# Mutating an antibody Fv against a Rieske (2Fe-2S) protein

The target is a Rieske (2Fe-2S) protein from Alphaproteobacteria.

Target sequence: MSAAPAPGTVLGRLDALEDGKGKVMHGGPGGTFVVRSGDEAFAWRNLCPHAGMPLAMPDGRVLVHQGQNIVCPVHGASFDVRSGACTGGPAAGDELTAVPVDVVNGEIIVR

Starting Fv, with VH and VL each numbered sequentially: VH: QITLKESGPTLVKPTQTLTLTCTFSGFSLDTSGVGLSWIRQPPGKALEWLALIWYNDVKLNNPSLKSRLTVTKDTSKNQVVLTMTNMDPVDTATYYCARIDGEEIDDYWGQGTLVTVSS VL: DIQMTQSPSSLSTSVGDRVTITCRASQGIFNQVAWYQQKPGKAPKLLIYEASKLHSGVASRFSGSGSGTDFTFTISSLQPEDVATYFCQQQWFIPLTFGQGTKLEIK

The predicted pose of the binder on its target:
Amino acid sequence: MSAAPAPGTVLGRLDALEDGKGKVMHGGPGGTFVVRSGDEAFAWRNLCPHAGMPLAMPDGRVLVHQGQNIVCPVHGASFDVRSGACTGGPAAGDELTAVPVDVVNGEIIVR
Amino acid sequence: QITLKESGPTLVKPTQTLTLTCTFSGFSLDTSGVGLSWIRQPPGKALEWLALIWYNDVKLNNPSLKSRLTVTKDTSKNQVVLTMTNMDPVDTATYYCARIDGEEIDDYWGQGTLVTVSS
Amino acid sequence: DIQMTQSPSSLSTSVGDRVTITCRASQGIFNQVAWYQQKPGKAPKLLIYEASKLHSGVASRFSGSGSGTDFTFTISSLQPEDVATYFCQQQWFIPLTFGQGTKLEIK
């Protein structure tokens, strides 16, 4: 697992993401992924709280169901894109680890 | 009592599309945390994971085969359908479907169906 | 892809003996390993999940241990009905991958 990005780190541009989609944008496959919702971005550590496995696919894509739920590919745990809270599957009561970001002039920047 | 059963053709010609149906009972594929996977075993070789479908209709294919595979479900019939395009003799294998229930991945399997790909 | 290297490939031993089979993952997978038993002509049966947890209805002579990359499956006292092929599966990252199997026989 790569180190969490420091405040001020630019993860990438918002327009590199399709609306309702997500992908790893920092620290490679074991790093940090971002999900786009409209003009907003939500970043999370690529770590499923169920057992610590990666949430992203081998190619870096993150499964997002209907733009609302991040889904663990192996165990089917789902998490709300905005809050990171578990919405279904085996991780009930757990949540994703946030990487707070702002979108400034089309760039996704860690707070 | 949980049961799964694979059905479909047992002989397919090269280039044809294989369609297999998994019919199950004793559980619902709409229940949170439940999924269904497809696995195959070529004669005398290791098992190979093909694809899965989750309760919320999220689907995953083995990356080495993903353009060839489609998985769909019909919860009103307790069925999941696997479609695999452009079959080749190397795809000859016993095909299984299996249930996933939370941490217990592939906990109950169907009996399997042998699919032979040959001219 | 995560490779699962299983050993031995075959094993012949006596009723009552302790049987040990190992799997090594090509990268760390925490405890995300399952063990299956497959008898000839039959579908696999789940025995162990999360490295050490017994699936419902599985006899207590079966056990599993390990974490990280090295995992062990044990039959404490071999019974005649345990003749089968045993294999592991990693459940950490897709594609889910299986060991090649260990064919267990009674001599």
């Amino acid at each position: 697992m790569s180190a969490a990005p420091a405040p001020g780190t630019v993860l990438g541009r918002l327009d590199a993401l399709e609306d309702g989609k997500g992908k790893v944008m920092h620290g490679g496959p074991g790093g940090t992924f971002v999900v786009r919702s409209g003009d907003e971005a939500f970043a999370w550590r690529n770590l499923c709280p169920h057992a610590g496995m990666p949430l992203a696919m081998p190619d870096g894509r993150v499964l997002v169901h209907q733009g609302q739920n991040i889904v663990c590919p192996v165990h089917g745990a789902s998490f709300d894109v905005r809050s990171g809270a578990c919405t279904g599957g085996p991780a009930a009561g757990d949540e994703l680890t946030a990487v707070p970001v702002d979108v400034v002039n089309g760039e996704i920047i860690v707070r | 009592q949980i049961t799964l059963k694979e059905s479909g053709p047992t002989l397919v010609k090269p280039t044809q599309t294989l369609t297999l149906t998994c019919t199950f009972s004793g559980f619902s594929l709409d229940t949170s945390g439940v999924g269904l996977s497809w696995i195959r075993q070529p004669p005398g070789k290791a098992l190979e994971w093909l694809a899965l479908i989750w309760y919320n209709d999220v689907k995953l294919n083995n990356p080495s085969l993903k353009s060839r595979l489609t998985v769909t479900k019909d919860t009103s019939k307790n069925q999941v359908v696997l479609t695999m395009t452009n079959m080749d003799p190397v795809d000859t294998a016993t095909y299984y479907c299996a249930r996933i229930d939370g941490e217990e991945i592939d906990d109950y399997w169907g009996q399997g169906t042998l699919v032979t790909v040959s001219s | 892809d995560i490779q699962m290297t299983q050993s031995p490939s075959s094993l012949s031993t006596s009723v009552g003996d302790r049987v040990t089979i190992t799997c090594r993952a090509s990268q760390g997978i925490f405890n995300q390993v399952a063990w299956y038993q497959q008898k000839p002509g039959k579908a696999p049966k789940l025995l162990i999940y999360e490295a050490s947890k017994l699936h419902s209805g599985v006899a207590s002579r079966f056990s599993g241990s390990g974490s990280g990359t090295d995992f062990t499956f044990t039959i404490s006292s071999l019974q005649p009905e345990d003749v089968a092929t045993y294999f592991c599966q990693q459940q950490w990252f897709i594609p889910l991958t299986f060991g090649q199997g260990t064919k267990l026989e009674i001599k």

All structures and effects on binding described here come from computation rather than experiment.

## CDR-H2 and the light-chain loops

In round 1, the VH Trp54Asp variant shows poorer predicted binding than the starting design, which serves as the reference. VH Trp54, in CDR-H2, hydrogen-bonds to the backbone of target Pro73 and lies against target Val74, His75 and Gly76. The variant cannot be placed reliably, but a short, charged aspartate is unlikely to replace either the indole's broad surface or its hydrogen-bond donor. Tryptophan stays.

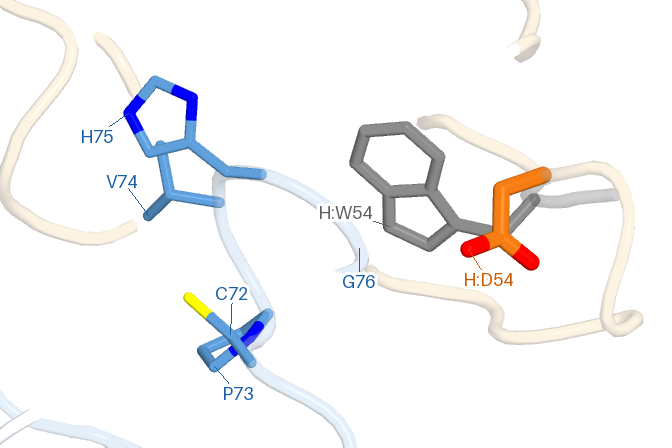
VH Trp54Asp, overlaid on the reference pose near target Cys72 to Gly76, with the old side chain gray, the new one orange and target residues blue. The close-ups each come from a single predicted structure, whose polar contacts are dashed; only those that persist from model to model count as bonds in the text.

In round 2, VH Val58His is predicted to reduce affinity compared with the reference. This CDR-H2 valine rests against target His65 and the strand residue Val71. The histidine variant has no dependable pose, so it is only an inference that the larger, more polar ring fits poorly. Valine is kept.

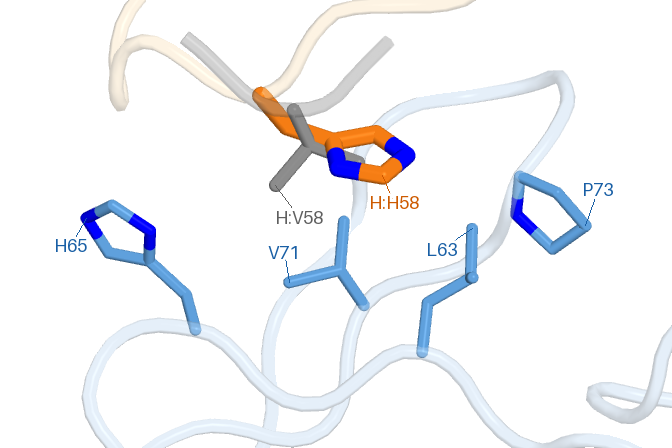
VH Val58His with target Leu63, His65, Val71 and Pro73.

According to the prediction for round 3, the VL Gln91Arg variant binds far better than the reference. Old and new side chains alike, in CDR-L3, only graze target Met53, Val74 and His75, while VH Ile105 loses its packing against target Val74 and His75. Arginine adds length and positive charge, but the contacts do not explain the gain. This variant becomes the reference.

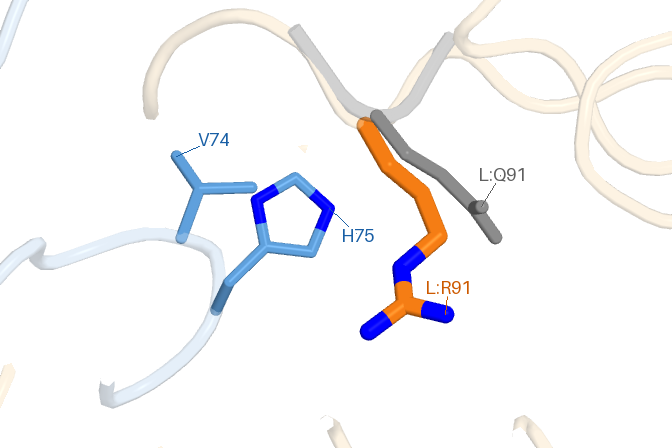
VL Gln91Arg beside target Val74 and His75.

In round 4, VH Val58Glu is expected to leave the Fv binding much less tightly. The valine's contacts with target His65 and Val71 give way to a complex whose geometry is uncertain. A carboxylate is costly to strip of water, which may make it a poor neighbour for nonpolar target Val71. The mutation is dropped.

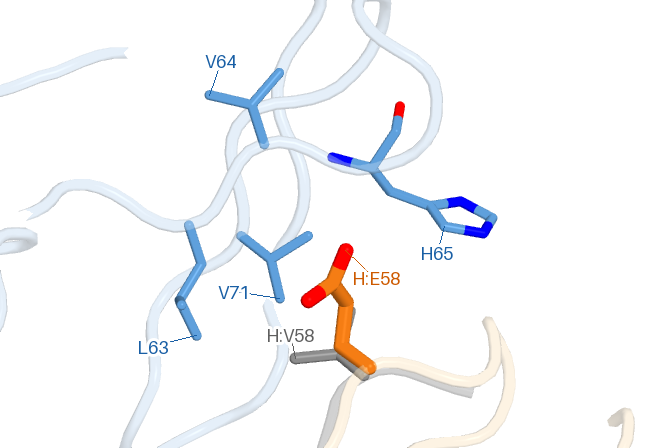
VH Val58Glu with target Leu63, Val64, His65 and Val71.

Round 5 evaluates VL Gln32Pro, which greatly hurts modelled binding. The CDR-L1 glutamine touches target Met53 and hydrogen-bonds to target His75. Proline's side chain cannot make that bond, and its ring restricts the backbone. Either effect could matter, although the variant yields no trustworthy pose to inspect. Glutamine remains.

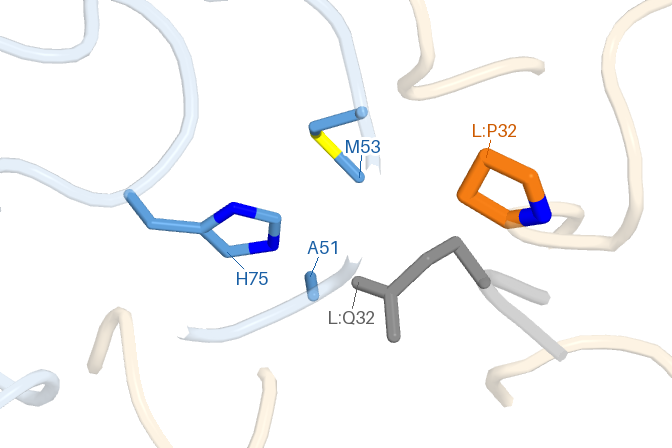
VL Gln32Pro near target Ala51, Met53 and His75.

In round 6, the computed result for VH Leu60Asp is a loss. The CDR-H2 leucine sits on a hydrophobic patch formed by target Met57, Leu63 and Pro73, which aspartate scarcely reaches. VH Val58 picks up contact with target Leu63, but this apparently does not make up for placing a charge beside nonpolar groups. The reference stands.

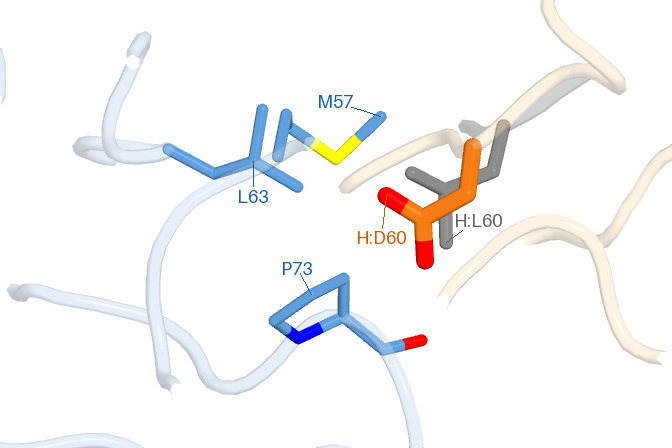
VH Leu60Asp facing target Met57, Leu63 and Pro73.

## The CDR3 loops and neighbouring CDR-H2

In round 7, the VL Arg91Leu variant shows poorer predicted binding. Leucine, like arginine, merely brushes target Met53, Val74 and His75. Elsewhere, VH Asn56 gains packing against target His65, and VH Ile105 against target His75, so added contacts need not mean a better design. Arginine is retained, though the source of its advantage remains unclear.

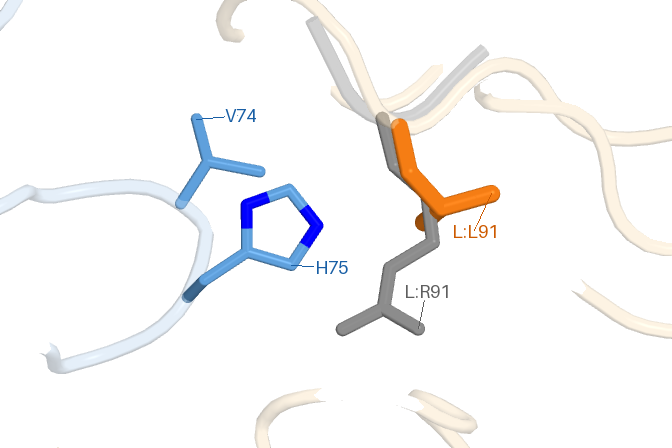
VL Arg91Leu beside target Val74 and His75.

In round 8, VH Glu103Phe is predicted to lower affinity relative to the reference. The CDR-H3 glutamate lies against target Pro90, and phenylalanine keeps that contact while adding target His50. The contacts do not account for the loss, though the site may suit a flexible, polar side chain better than a rigid ring. Glutamate stays.

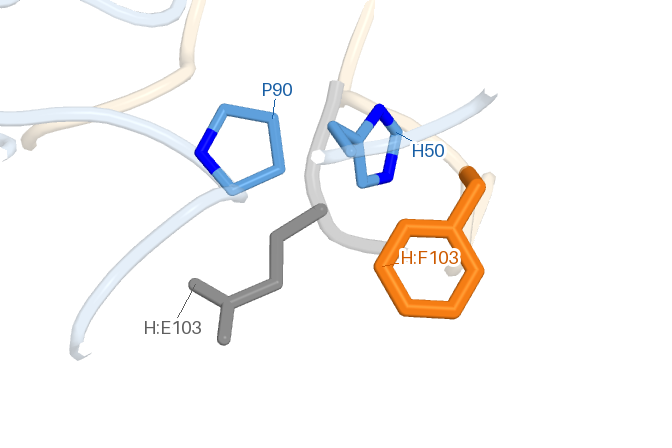
VH Glu103Phe near target His50 and Pro90, with the reference overlaid on the variant's pose.

By the prediction for round 9, the VL Phe93Glu variant binds about as well as the reference. The CDR-L3 phenylalanine packs against target Pro54 and Pro58, whereas glutamate makes only glancing contact with target Pro58 and Val74. The aromatic packing therefore seems dispensable, but with no gain the mutation is not carried forward.

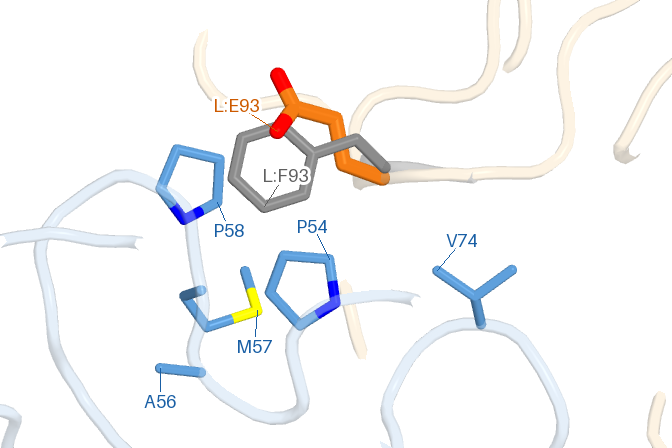
VL Phe93Glu with target Pro54, Ala56, Met57, Pro58 and Val74.

In round 10, VH Val58Leu is expected to leave the Fv bound far more weakly. Valine fits against target His65 and Val71, but the model cannot settle on a placement for the leucine variant. Since histidine, glutamate and leucine all lose, hydrophobicity alone seems insufficient, and the site probably favors the compact, beta-branched shape of valine, which is kept.

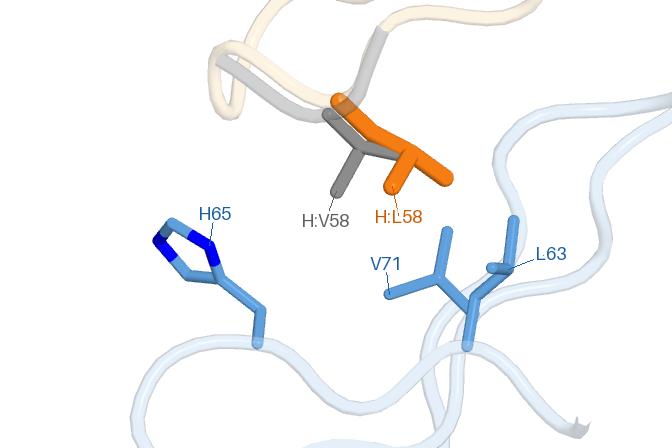
VH Val58Leu near target Leu63, His65 and Val71.

Round 11 tests VH Gly102Leu, which severely hurts computed binding. This CDR-H3 glycine lies just within reach of target His50, His75 and Pro90, and the variant's pose is unresolved. There may be no room for a leucine side chain, or the loop may need backbone angles that glycine adopts most easily. Glycine remains.

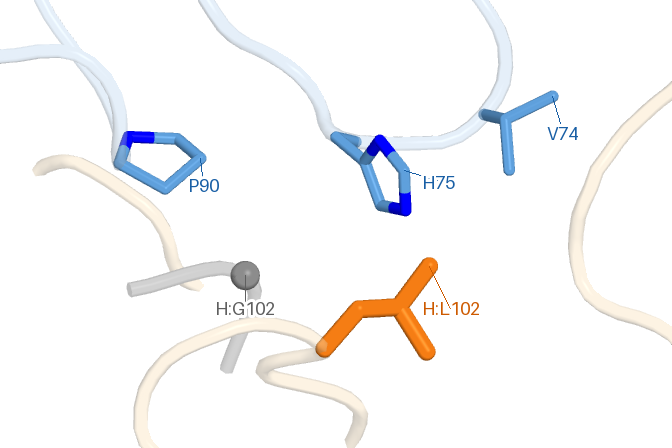
VH Gly102Leu with target Val74, His75 and Pro90.

## Around target Pro73 to Ser78

In round 12, the prediction for VH Trp54Leu is a large loss. Leucine is hydrophobic, but its side chain cannot donate tryptophan's hydrogen bond to target Pro73, and it offers less surface to target Val74, His75 and Gly76. As with aspartate, no reliable pose emerges. Both results suggest that the site needs the indole's combination of breadth and hydrogen bonding, and tryptophan is retained.

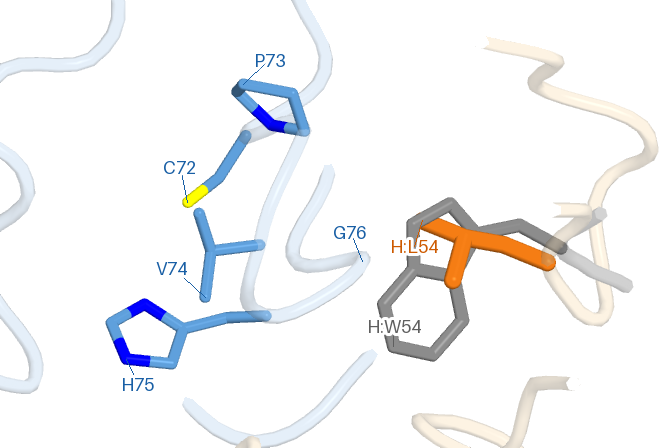
VH Trp54Leu alongside target Cys72 to Gly76.

In round 13, the VH Tyr55Asn variant shows much poorer predicted binding. In the reference, this CDR-H2 tyrosine lies against target Gly76 and hydrogen-bonds both to that residue's backbone and to target Ser78. Asparagine can also form hydrogen bonds, but is probably too short to reach the same partners; its placement is uncertain. Tyrosine stays.

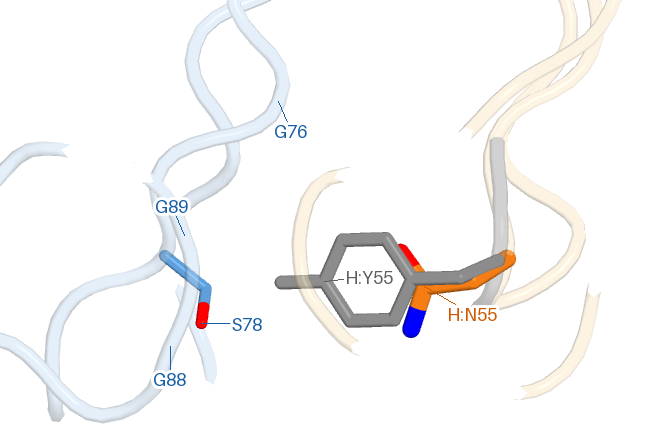
VH Tyr55Asn with target Gly76, Ser78, Gly88 and Gly89.

In round 14, VL Leu96Tyr is predicted to reduce affinity sharply. The CDR-L3 leucine only skims target Val74, whereas tyrosine forms a hydrogen bond to the backbone of target Pro73. However, the pose shifts, and packing is lost between VH Leu60 and target Met57, VL Trp92 and target Gly52, and VL Phe93 and target Pro54. The bulky ring seems to gain its bond by displacing the surrounding interface, and the mutation is dropped.

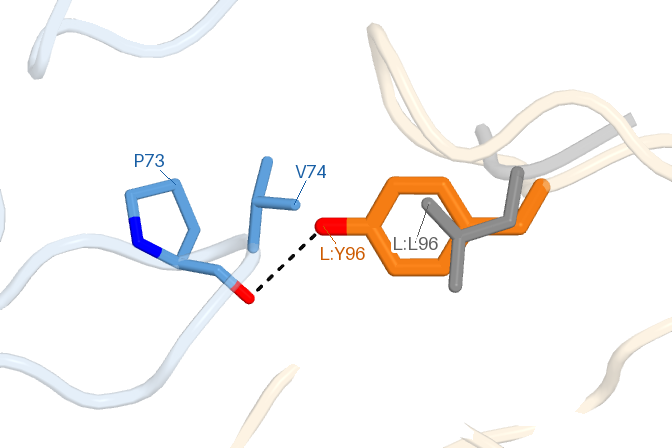
VL Leu96Tyr beside target Pro73 and Val74.

## CDR-H2 near target His65 and Met57

According to the model, the VH Asn56Leu variant of round 15 binds better than the reference. The backbone hydrogen bond from this position to target His65 survives, and leucine adds packing against target His65 and Asn69, a plausible source of the gain.

Other contacts rearrange as well. VH Val58 trades target His65 for target Leu63, which VH Leu60 releases, while VL Phe30 meets target Ala51 and VL Ile94 meets target Pro73. The variant, which also carries VL Arg91, becomes the reference.

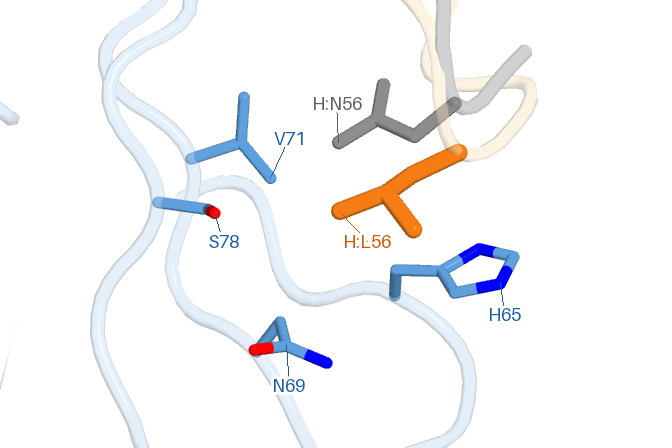
VH Asn56Leu with target His65, Asn69, Val71 and Ser78.

In round 16, VH Leu60Val is expected to leave the Fv binding more tightly. Valine keeps leucine's contacts with target Met57 and Pro73, and VL Arg91 gains a backbone hydrogen bond to target His75. Unlike aspartate, valine preserves the nonpolar character of the site, and its smaller size may let the Fv seat more closely. The mutation joins the reference.

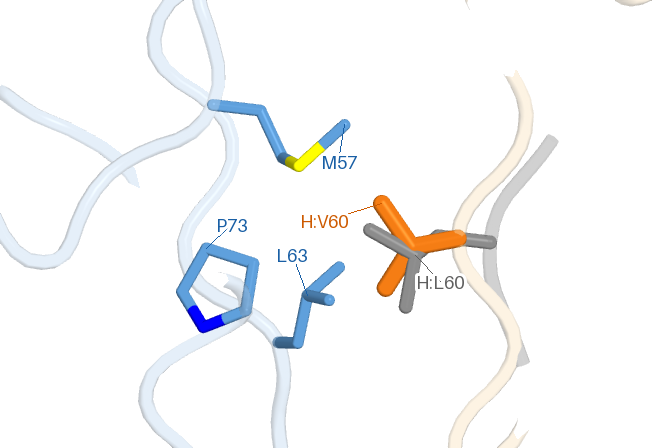
VH Leu60Val facing target Met57, Leu63 and Pro73.

## The acidic residues of CDR-H3

Round 17 evaluates VH Asp106Ser, which neither helps nor hurts predicted binding appreciably. Neither side chain makes a lasting contact with the target. VH Trp54 and VH Leu56 gain packing against target Val71, while VH Tyr55 loses a hydrogen bond to the backbone of target Gly88, changes that may offset each other. Aspartate is kept.

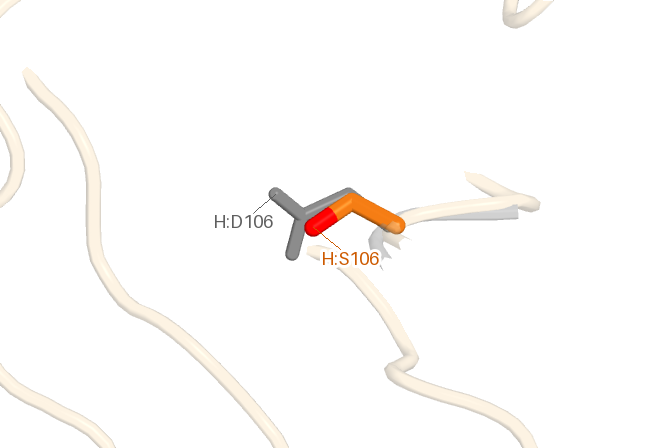
VH Asp106Ser, with no target residue near enough to be drawn.

In round 18, the computed result for VH Glu103Arg is essentially no change. Glutamate now only grazes target His50 and Pro90. Arginine packs against target Pro90, and VH Tyr55 again loses its bond to target Gly88. Tolerance of a charge reversal suggests that the sign of the charge matters little here, and the reference stands.

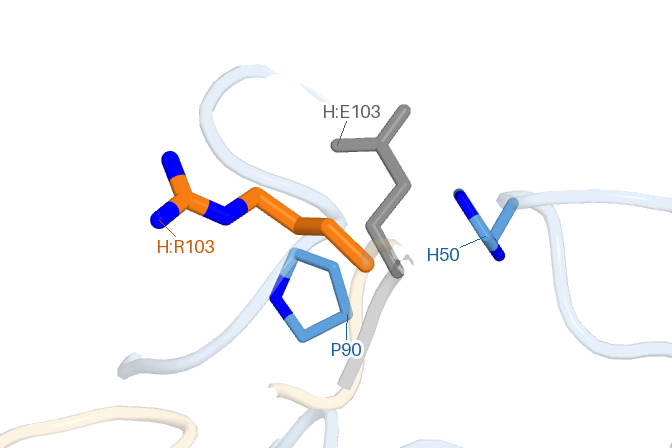
VH Glu103Arg near target His50 and Pro90.

## The interface as a whole

The best design of the series is that of round 16, which carries VL Gln91Arg, VH Asn56Leu and VH Leu60Val. It is predicted to bind far better than the starting Fv, and its interface is modelled with confidence.

Its sequence: VH: QITLKESGPTLVKPTQTLTLTCTFSGFSLDTSGVGLSWIRQPPGKALEWLALIWYLDVKVNNPSLKSRLTVTKDTSKNQVVLTMTNMDPVDTATYYCARIDGEEIDDYWGQGTLVTVSS VL: DIQMTQSPSSLSTSVGDRVTITCRASQGIFNQVAWYQQKPGKAPKLLIYEASKLHSGVASRFSGSGSGTDFTFTISSLQPEDVATYFCQQRWFIPLTFGQGTKLEIK

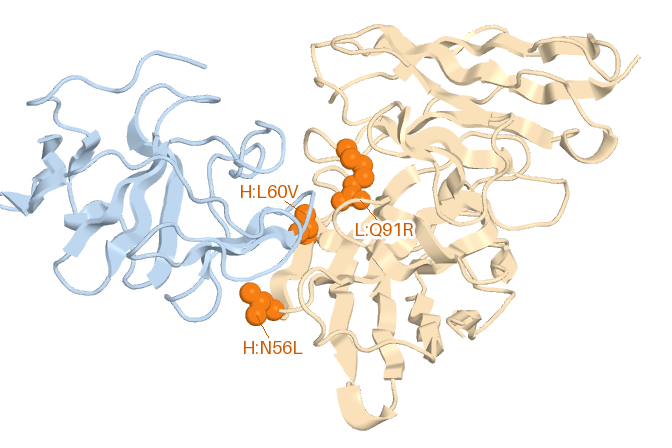
The whole final complex, with the target pale blue, the Fv pale orange and side chains that differ from the start as orange spheres.

The predictions favor a binder that covers target Pro73 to Gly76 and hydrogen-bonds to the backbone there. The large aromatic donors VH Trp54 and VH Tyr55 fill this role, while VL Gln32 provides a polar partner for target His75. Beside them, the preference is for nonpolar side chains of closely matched size: VH Leu56 against target His65 and Asn69, VH Val58 against target Leu63 and Val71, and VH Val60 against target Met57 and Pro73. Arginine is favored at VL position 91, for reasons the contacts leave open. VL Trp92 and VL Ile94 add packing, but their importance is untested.

The predictions disfavor shrinking the CDR-H2 aromatics, introducing proline at VL position 32, or placing acidic groups against the hydrophobic patch. They also disfavor extra bulk at VH Val58, VH Gly102 and VL Leu96, and phenylalanine at VH position 103. There is more freedom in charge at VL position 93 and VH positions 103 and 106, where the polar replacements tried leave predicted binding about the same.